Student: What is the target, and where does the binder sit on it?

Tutor: It is large ribosomal subunit protein uL29 from Parachlamydiaceae. A nanobody is modelled against its N-terminus and a largely helical surface rich in acidic residues. All structures and outcomes here come from comparing computed complexes, not from measurements.

Student: The target sequence is: MYKAKDLRDQSLEELEATYDESCRKLFELQNEFRSQKKRENPHEIKHARKDIARLLTVITEKRRGNQNQTNRG

The starting nanobody, numbered sequentially rather than by an antibody scheme, is: QVQLVESGGGLVQPGGSLRLSCAASGSIDSIFNVGWYRQAPGEQRESVASMVSDDRAFYADSVKGRFTISRDNAKNTVALQMNSLKPEDTAVYYCHAWVHVNGRPERYWGQGTQVTVSS

Predicted complex (target, then binder):
């Protein structure tokens, strides 16, 4: 799973690409469920949503920091 | 489950070149981000270059135009070509990967290889 400290050492552009991939992964998991394919771990959708939320938090921090030359670490 | 092994570090004069290589092994089917970080003494580790699964590459501003990341999926290797090296590029360079393990992103690091740029 993503941890905020691990994401903060990535650039905004890389995080945005990671966000796009994470959303595609979530979409794939949801489609497998809708097509009645059995999933190996029924909690995968829940984990994917949490990881996307962690990404958005760090992306928002970096966007704010780029505008303000933030003093946050 | 994933192992990353770096090679190619060393001592080089300013303006010189080095090529780092990283071999990935183990349960590598789901590597979706691979790249290089570096850490100089007394500094925080920073991203240098990375490549996502669709081959988009990202670089730190300090290395753009001088460093090139490349990937060979058939050999499960990633390389960093470092040209026009400067003393400020001196650091331990780490191979790094994000891997999907049971639907979850997991982070893996190599052991590090020393790059020293000194005249």
């Amino acid at each position: 799973m993503y941890k905020a400290k691990d994401l903060r050492d990535q650039s905004l552009e890389e995080l945005e690409a990671t966000y796009d991939e994470s959303c595609r992964k979530l979409f794939e998991l949801q489609n497998e469920f809708r097509s009645q394919k059995k999933r190996e771990n029924p909690h995968e959708i829940k984990h994917a949503r949490k990881d996307i939320a962690r990404l958005l938090t760090v992306i928002t921090e970096k966007r704010r920091g780029n505008q303000n030359q933030t003093n946050r670490g | 489950q994933v192992q990353l092994v770096e090679s190619g570090g060393g001592l080089v004069q300013p303006g010189g070149s080095l090529r780092l290589s990283c071999a990935a092994s183990g349960s590598i089917d789901s590597i979706f981000n691979v790249g290089w970080y570096r850490q100089a003494p007394g500094e925080q580790r920073e991203s240098v270059a990375s490549m996502v699964s669709d081959d988009r590459a990202f670089y730190a501003d300090s290395v753009k135009g001088r460093f090139t990341i490349s990937r060979d999926n058939a050999k499960n290797t990633v390389a960093l070509q470092m040209n026009s090296l400067k003393p400020e590029d001196t650091a331990v360079y780490y191979c790094h990967a994000w891997v999907h393990v049971n639907g979850r992103p997991e982070r893996y690091w190599g052991q590090g290889t020393q790059v020293t740029v000194s005249s």

What holds them together?

Tutor: Binder Asn33 and Ser50 hydrogen-bond to target Glu14, while binder Phe58 rests on the same helix. From the binder's CDR3 loop, Trp98, Pro105 and Arg107 meet the target's N-terminal stretch. Each variant mutates the best nanobody so far, called the parent sequence.

Student: True or false: phenylalanine 32 to tyrosine boosts predicted affinity.

Tutor: False; it goes down. This CDR1 phenylalanine only grazes target Tyr2 and Glu21. Tyrosine packs against Tyr2 and hydrogen-bonds to it, so the contacts don't explain the decline.

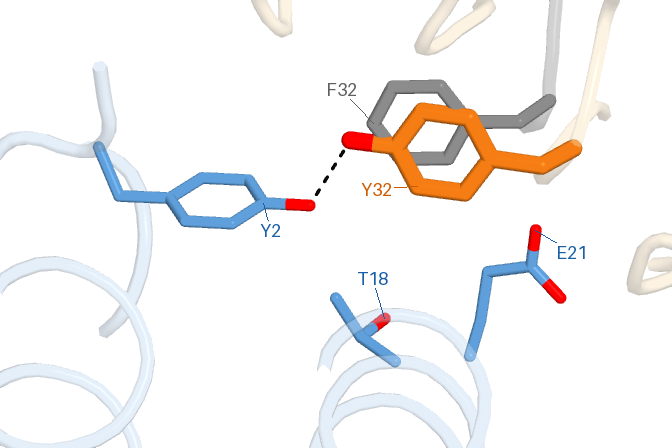
Phenylalanine 32 to tyrosine, with the old side chain gray, the new one orange, and target Tyr2, Thr18 and Glu21 blue. Each close-up shows one of several predicted models, with close polar atoms joined by dashes; some don't hold up in repeat predictions, and the text doesn't count them.

Student: Tell me whether serine 53 to threonine leaves predicted binding better or worse.

Tutor: Neither; it looks about equal. This CDR2 serine brushes target Glu21, and threonine also brushes Arg24. Some packing appears elsewhere, but binder Asn33 loses its bond to target Glu14.

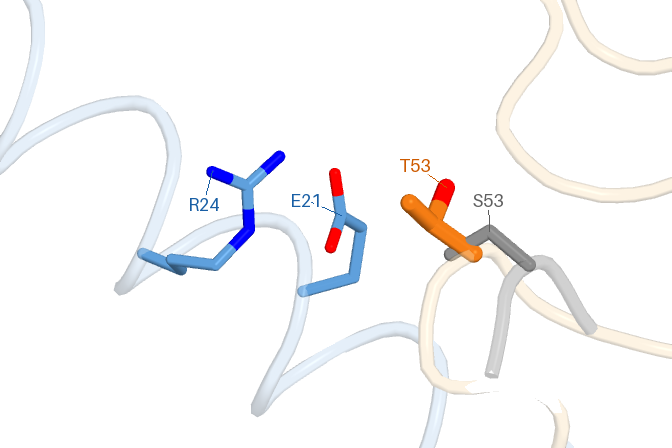
Serine 53 to threonine, beside target Glu21 and Arg24.

Student: Does isoleucine 28 to phenylalanine tighten or loosen the modelled complex?

Tutor: Neither; it is essentially unchanged. Both side chains lack a steady target contact at this CDR1 position, though binder Trp98 gains packing against target Leu7.

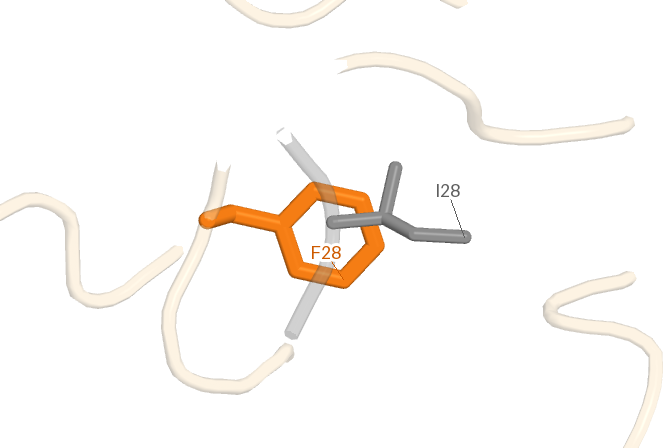
Isoleucine 28 to phenylalanine, with no target residue near enough to draw.

Student: Does predicted binding get worse or better with phenylalanine 32 to arginine plus tryptophan 98 to tyrosine?

Tutor: Worse, most likely. Arginine turns light contacts into a salt bridge with target Glu21 and a hydrogen bond to Ser22. The smaller ring at 98 keeps target Tyr2 but loses Asp6. That loss may outweigh the gains, though neither mutation is isolated.

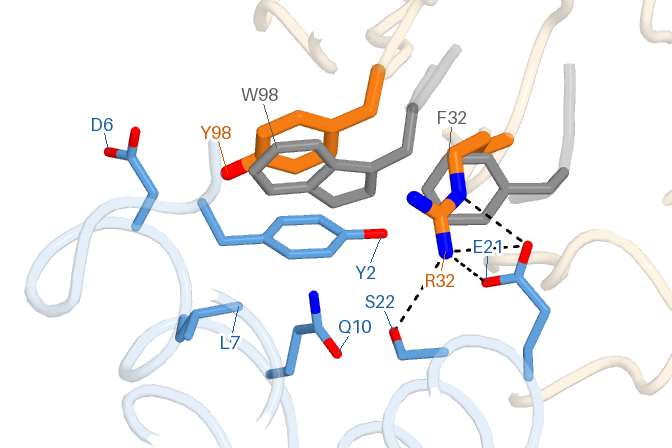
Phenylalanine 32 to arginine and tryptophan 98 to tyrosine, with target Tyr2, Asp6, Glu21 and Ser22.

Student: True or false: proline 105 to phenylalanine raises predicted affinity.

Tutor: False; it falls. Proline nestles against target Met1, Tyr2 and Asp51, and its backbone hydrogen-bonds to that of Met1. Phenylalanine cannot be placed reliably. Proline's compact, rigid ring may suit this spot.

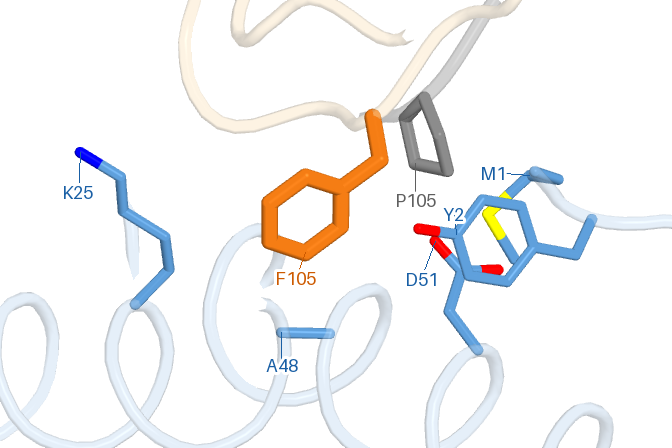
Proline 105 to phenylalanine, near target Met1, Tyr2 and Asp51.

Student: Is phenylalanine 58 to lysine expected to bind better or worse than the parent sequence?

Tutor: Worse. The CDR2 ring covers target Glu13, Glu14 and Ala17, whereas lysine reaches only Glu13, forming a salt bridge. Binder Pro105 also loses its backbone bond. An exposed charge pair may be poor compensation for broad packing.

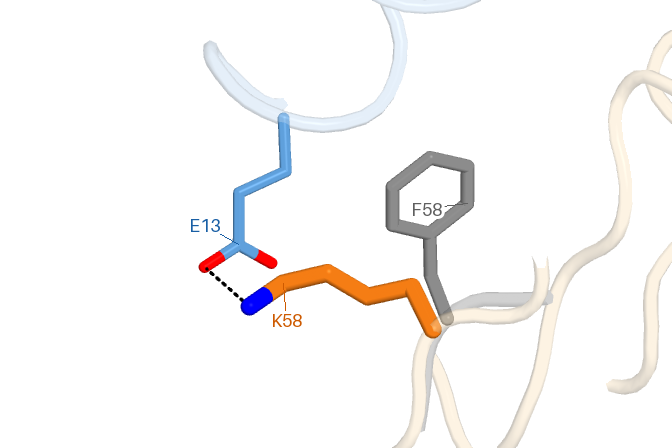
Phenylalanine 58 to lysine beside target Glu13, with the old binder laid onto the new pose.

Student: In the model, does arginine 56 to aspartate tighten or loosen the complex?

Tutor: It loosens it greatly. This CDR2 arginine lies near target Arg24, so reversing its charge might seem helpful. Yet aspartate has no dependable placement, and the contacts leave the loss unexplained.

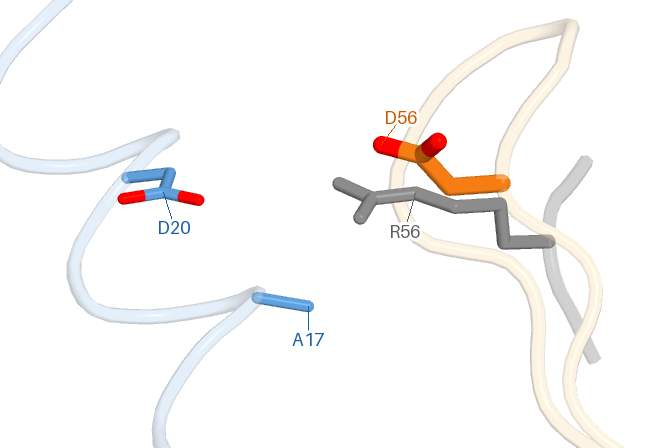
Arginine 56 to aspartate, near target Ala17 and Asp20.

Student: Can you tell me whether predicted binding gets worse or better with serine 50 to glycine?

Tutor: Most likely neither. Removing this CDR2 hydroxyl removes a hydrogen bond to target Glu14. Among other shifts, binder Tyr37 bonds to that glutamate instead, perhaps compensating.

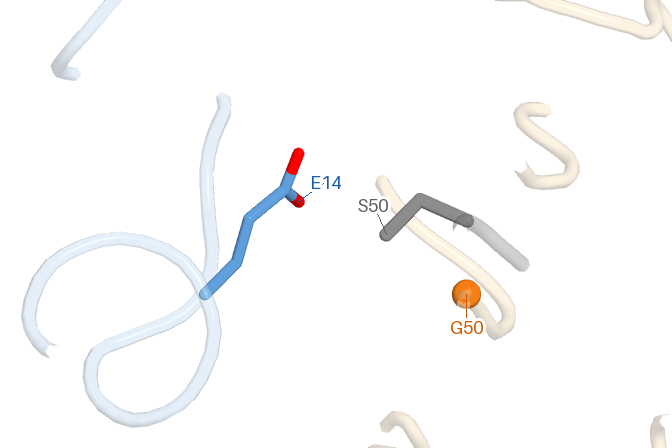
Serine 50 to glycine, beside target Glu14.

Student: True or false: histidine 100 to arginine with proline 105 to phenylalanine boosts computed affinity.

Tutor: False; it drops sharply. The CDR3 histidine only skims target Glu21, while proline holds the target's N-terminus. Neither replacement is placed with confidence. Phenylalanine alone already hurts, and arginine seems to add to the damage.

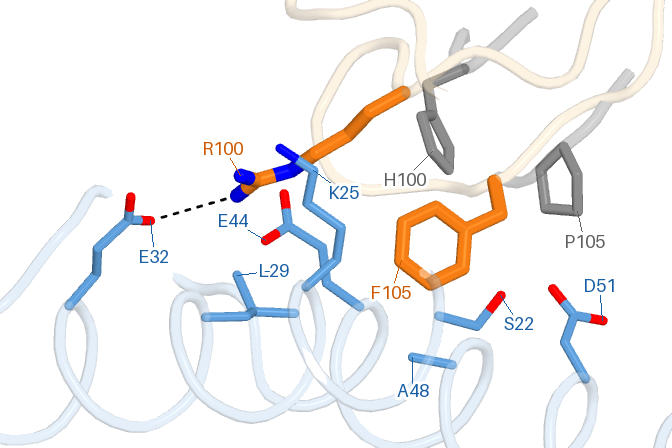
Histidine 100 to arginine and proline 105 to phenylalanine, with target Ser22, Lys25, Glu44 and Asp51.

Student: Tell me whether arginine 56 to proline makes predicted binding better or worse.

Tutor: Far worse. Proline removes the positive charge near target Arg24, but its position is uncertain. Since aspartate also fares badly, losing arginine may matter more than what replaces it.

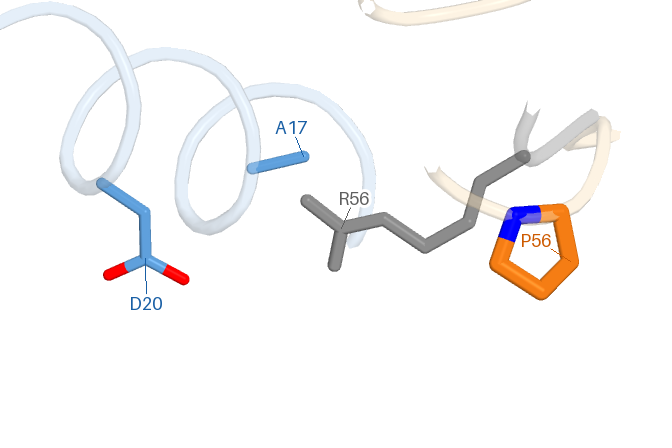
Arginine 56 to proline near target Ala17 and Asp20, with the variant laid onto the earlier pose.

Student: Do arginine 56 to leucine and phenylalanine 58 to isoleucine together tighten or loosen the modelled complex?

Tutor: They loosen it. The variant gives up both the arginine and the ring covering target Glu13, Glu14 and Ala17. Neither new side chain settles into a clear position, and the blame cannot be divided.

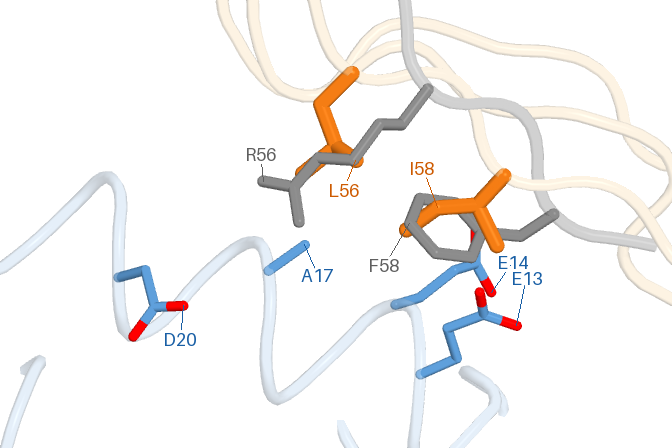
Arginine 56 to leucine and phenylalanine 58 to isoleucine, with target Glu13, Glu14, Ala17 and Asp20.

Student: Does expected binding get worse or better with arginine 56 to tyrosine plus arginine 107 to tyrosine?

Tutor: Much worse, most likely. Binder Arg107 holds target Asp6 through packing, a salt bridge and a hydrogen bond to its backbone. Neither tyrosine is reliably positioned. Removing two positive charges plausibly costs attraction to this acidic surface.

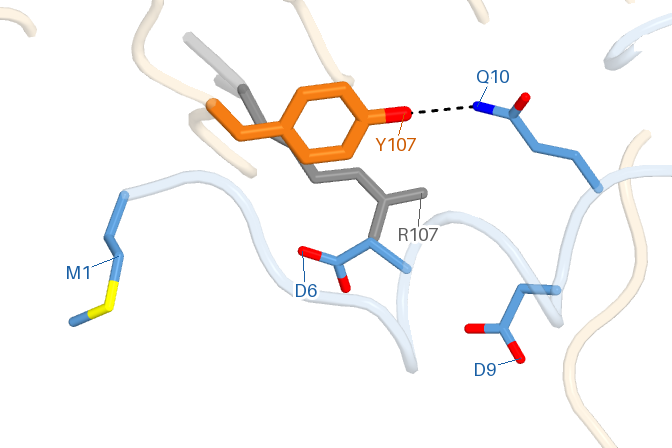
Arginine 107 to tyrosine, near target Met1, Asp6, Asp9 and Gln10.

Student: True or false: phenylalanine 32 to lysine with glutamate 106 to phenylalanine raises predicted affinity.

Tutor: False; it goes down. The original residues make only glancing contacts, position 32 with target Tyr2 and Glu21, and 106, in CDR3, with target Met1. Their replacements are too uncertainly placed to reveal a cause.

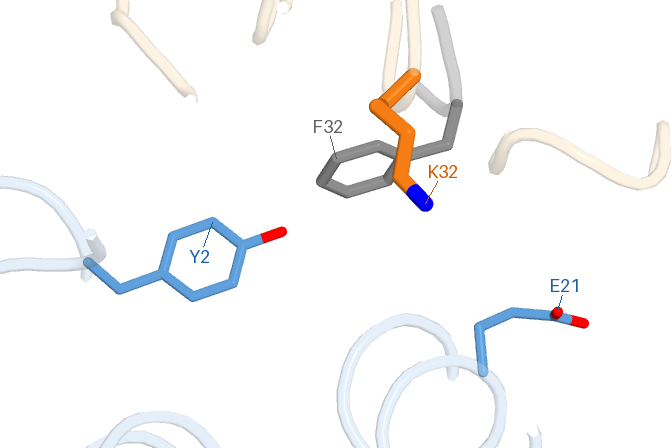
Phenylalanine 32 to lysine, beside target Tyr2 and Glu21.

Student: Do glycine 103 to asparagine and proline 105 to serine leave modelled binding better or worse?

Tutor: Worse. In CDR3, glycine scarcely reaches target Glu44, whereas asparagine hydrogen-bonds to target Lys25 and leans on Leu29. Serine keeps target Tyr2 but loses Met1 and Asp51. Losing proline may outweigh the new contacts.

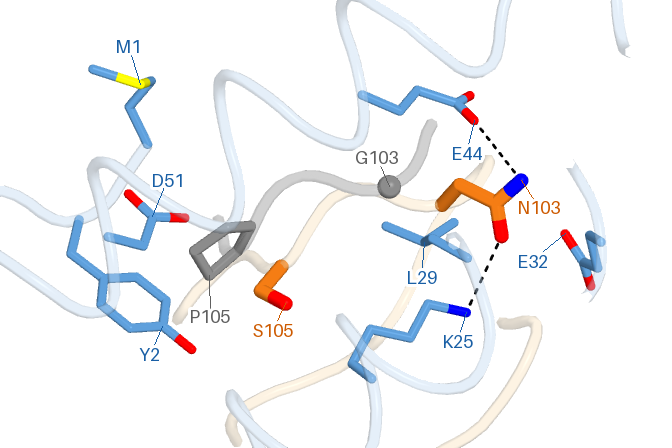
Glycine 103 to asparagine and proline 105 to serine, with target Met1, Tyr2, Lys25 and Leu29.

Student: In the model, does histidine 100 to tyrosine tighten or loosen the complex?

Tutor: It tightens it. Where histidine hardly meets target Glu21, tyrosine hydrogen-bonds to it and packs against both Glu21 and Lys25. The longer side chain probably lets its hydroxyl reach the carboxylate while its ring lies along their carbon chains. This variant replaces the starting design as the parent sequence.

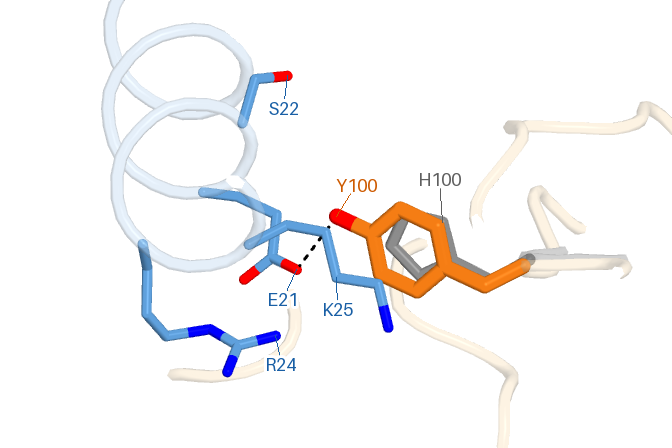
Histidine 100 to tyrosine, with target Glu21, Ser22, Arg24 and Lys25.

Student: Does predicted binding get worse or better with serine 53 to asparagine plus tyrosine 100 to phenylalanine?

Tutor: Far worse, most likely. In the parent sequence, both residues hydrogen-bond to target Glu21. Asparagine keeps its bond and adds packing, but phenylalanine loses Glu21 and retains only target Lys25. That points to the missing hydroxyl, although the pairing prevents a firm assignment.

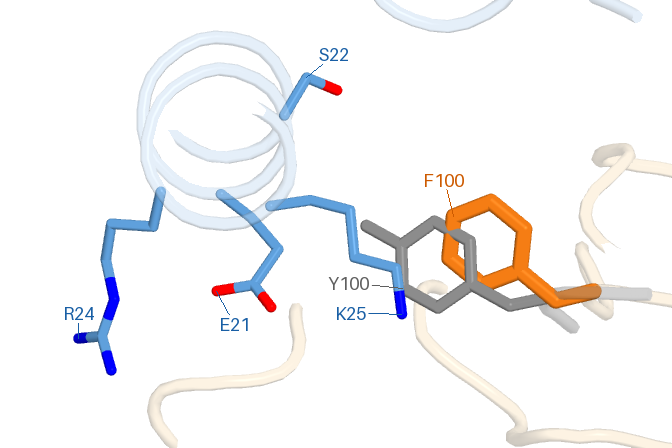
Tyrosine 100 to phenylalanine, beside target Glu21 and Lys25.

Student: True or false: glycine 103 to asparagine with arginine 104 to serine boosts predicted affinity.

Tutor: True, it goes up. Glycine only grazes target Lys25 and Glu44. Asparagine, whose amide can both accept and donate hydrogen bonds, bonds to each and packs against them and Leu29. Position 104 trades contact with target His47 for a hydrogen bond to the backbone of Met1. The gain belongs to the pair, and both join Tyr100 in the parent sequence.

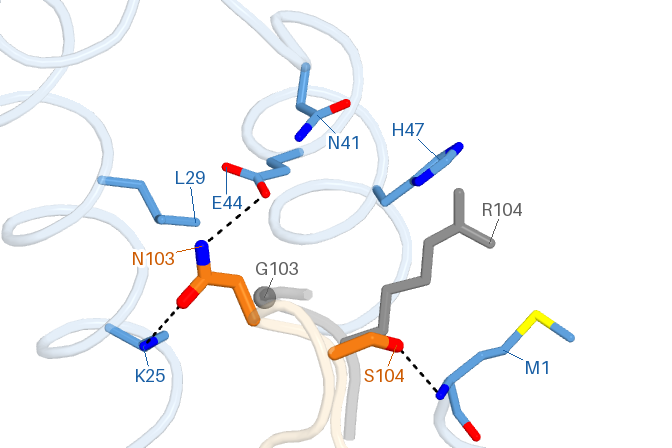
Glycine 103 to asparagine and arginine 104 to serine, with target Met1, Lys25, Leu29, Glu44 and His47.

Student: Tell me whether tyrosine 100 to tryptophan with proline 105 to threonine leaves predicted binding better or worse.

Tutor: Far worse. Tryptophan keeps target Lys25 but loses Glu21. Threonine preserves the backbone bond to target Met1 and contact with Tyr2, but no longer packs against Met1 or Asp51. Either loss could contribute.

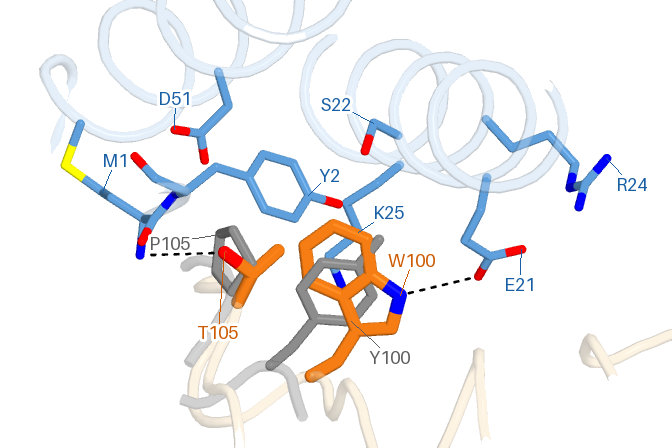
Tyrosine 100 to tryptophan and proline 105 to threonine, with target Met1, Tyr2, Glu21, Lys25 and Asp51.

Student: Do asparagine 103 to aspartate and arginine 107 to alanine tighten or loosen the modelled complex?

Tutor: They loosen it greatly. Aspartate forms a salt bridge with target Lys25, but loses the bond to Glu44 and puts negative charge near target Glu32 and Glu44. Alanine still touches target Asp6 but lacks arginine's salt bridges to Asp6 and Asp9. Both mutations plausibly worsen the charge match.

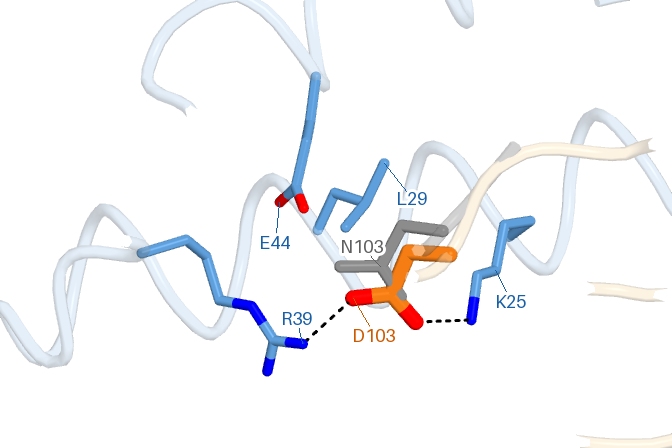
Asparagine 103 to aspartate, with target Lys25, Leu29, Arg39 and Glu44.

Student: Which design is best overall?

Tutor: The one combining histidine 100 to tyrosine, glycine 103 to asparagine and arginine 104 to serine. It is predicted to bind far better than the start, with a confidently modelled interface. Its sequence is: QVQLVESGGGLVQPGGSLRLSCAASGSIDSIFNVGWYRQAPGEQRESVASMVSDDRAFYADSVKGRFTISRDNAKNTVALQMNSLKPEDTAVYYCHAWVYVNNSPERYWGQGTQVTVSS

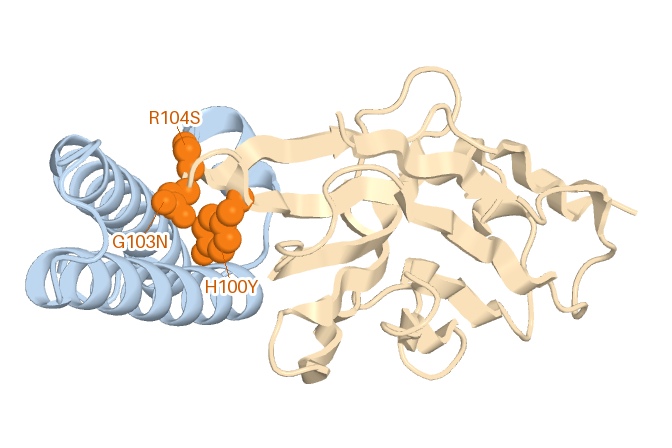
The final complex, with the target pale blue, the binder pale orange and the mutated side chains as orange spheres.

Student: So what does this target want from a binder?

Tutor: The predictions favor CDR3 side chains that combine packing with hydrogen bonds: tyrosine at 100 against target Glu21 and Lys25, and a neutral amide at 103 between target Lys25 and Glu44, accompanied by serine at 104. They favor keeping binder Pro105 on the target's N-terminus, Phe58 across the helix, and probably Trp98 over target Tyr2 and Asp6. Arginine seems to suit 56 and 107, which in the final model form salt bridges with target Asp20 and with Asp6 and Asp9, respectively.

The mutations at binder positions 28, 50 and 53 make little difference when made alone, and every variant altering Phe32 fares worse. The predictions argue against replacing Pro105 or Arg56, dropping the Tyr100 hydroxyl, bringing negative charge near the target's acidic residues, or trading broad aromatic packing for a single salt bridge.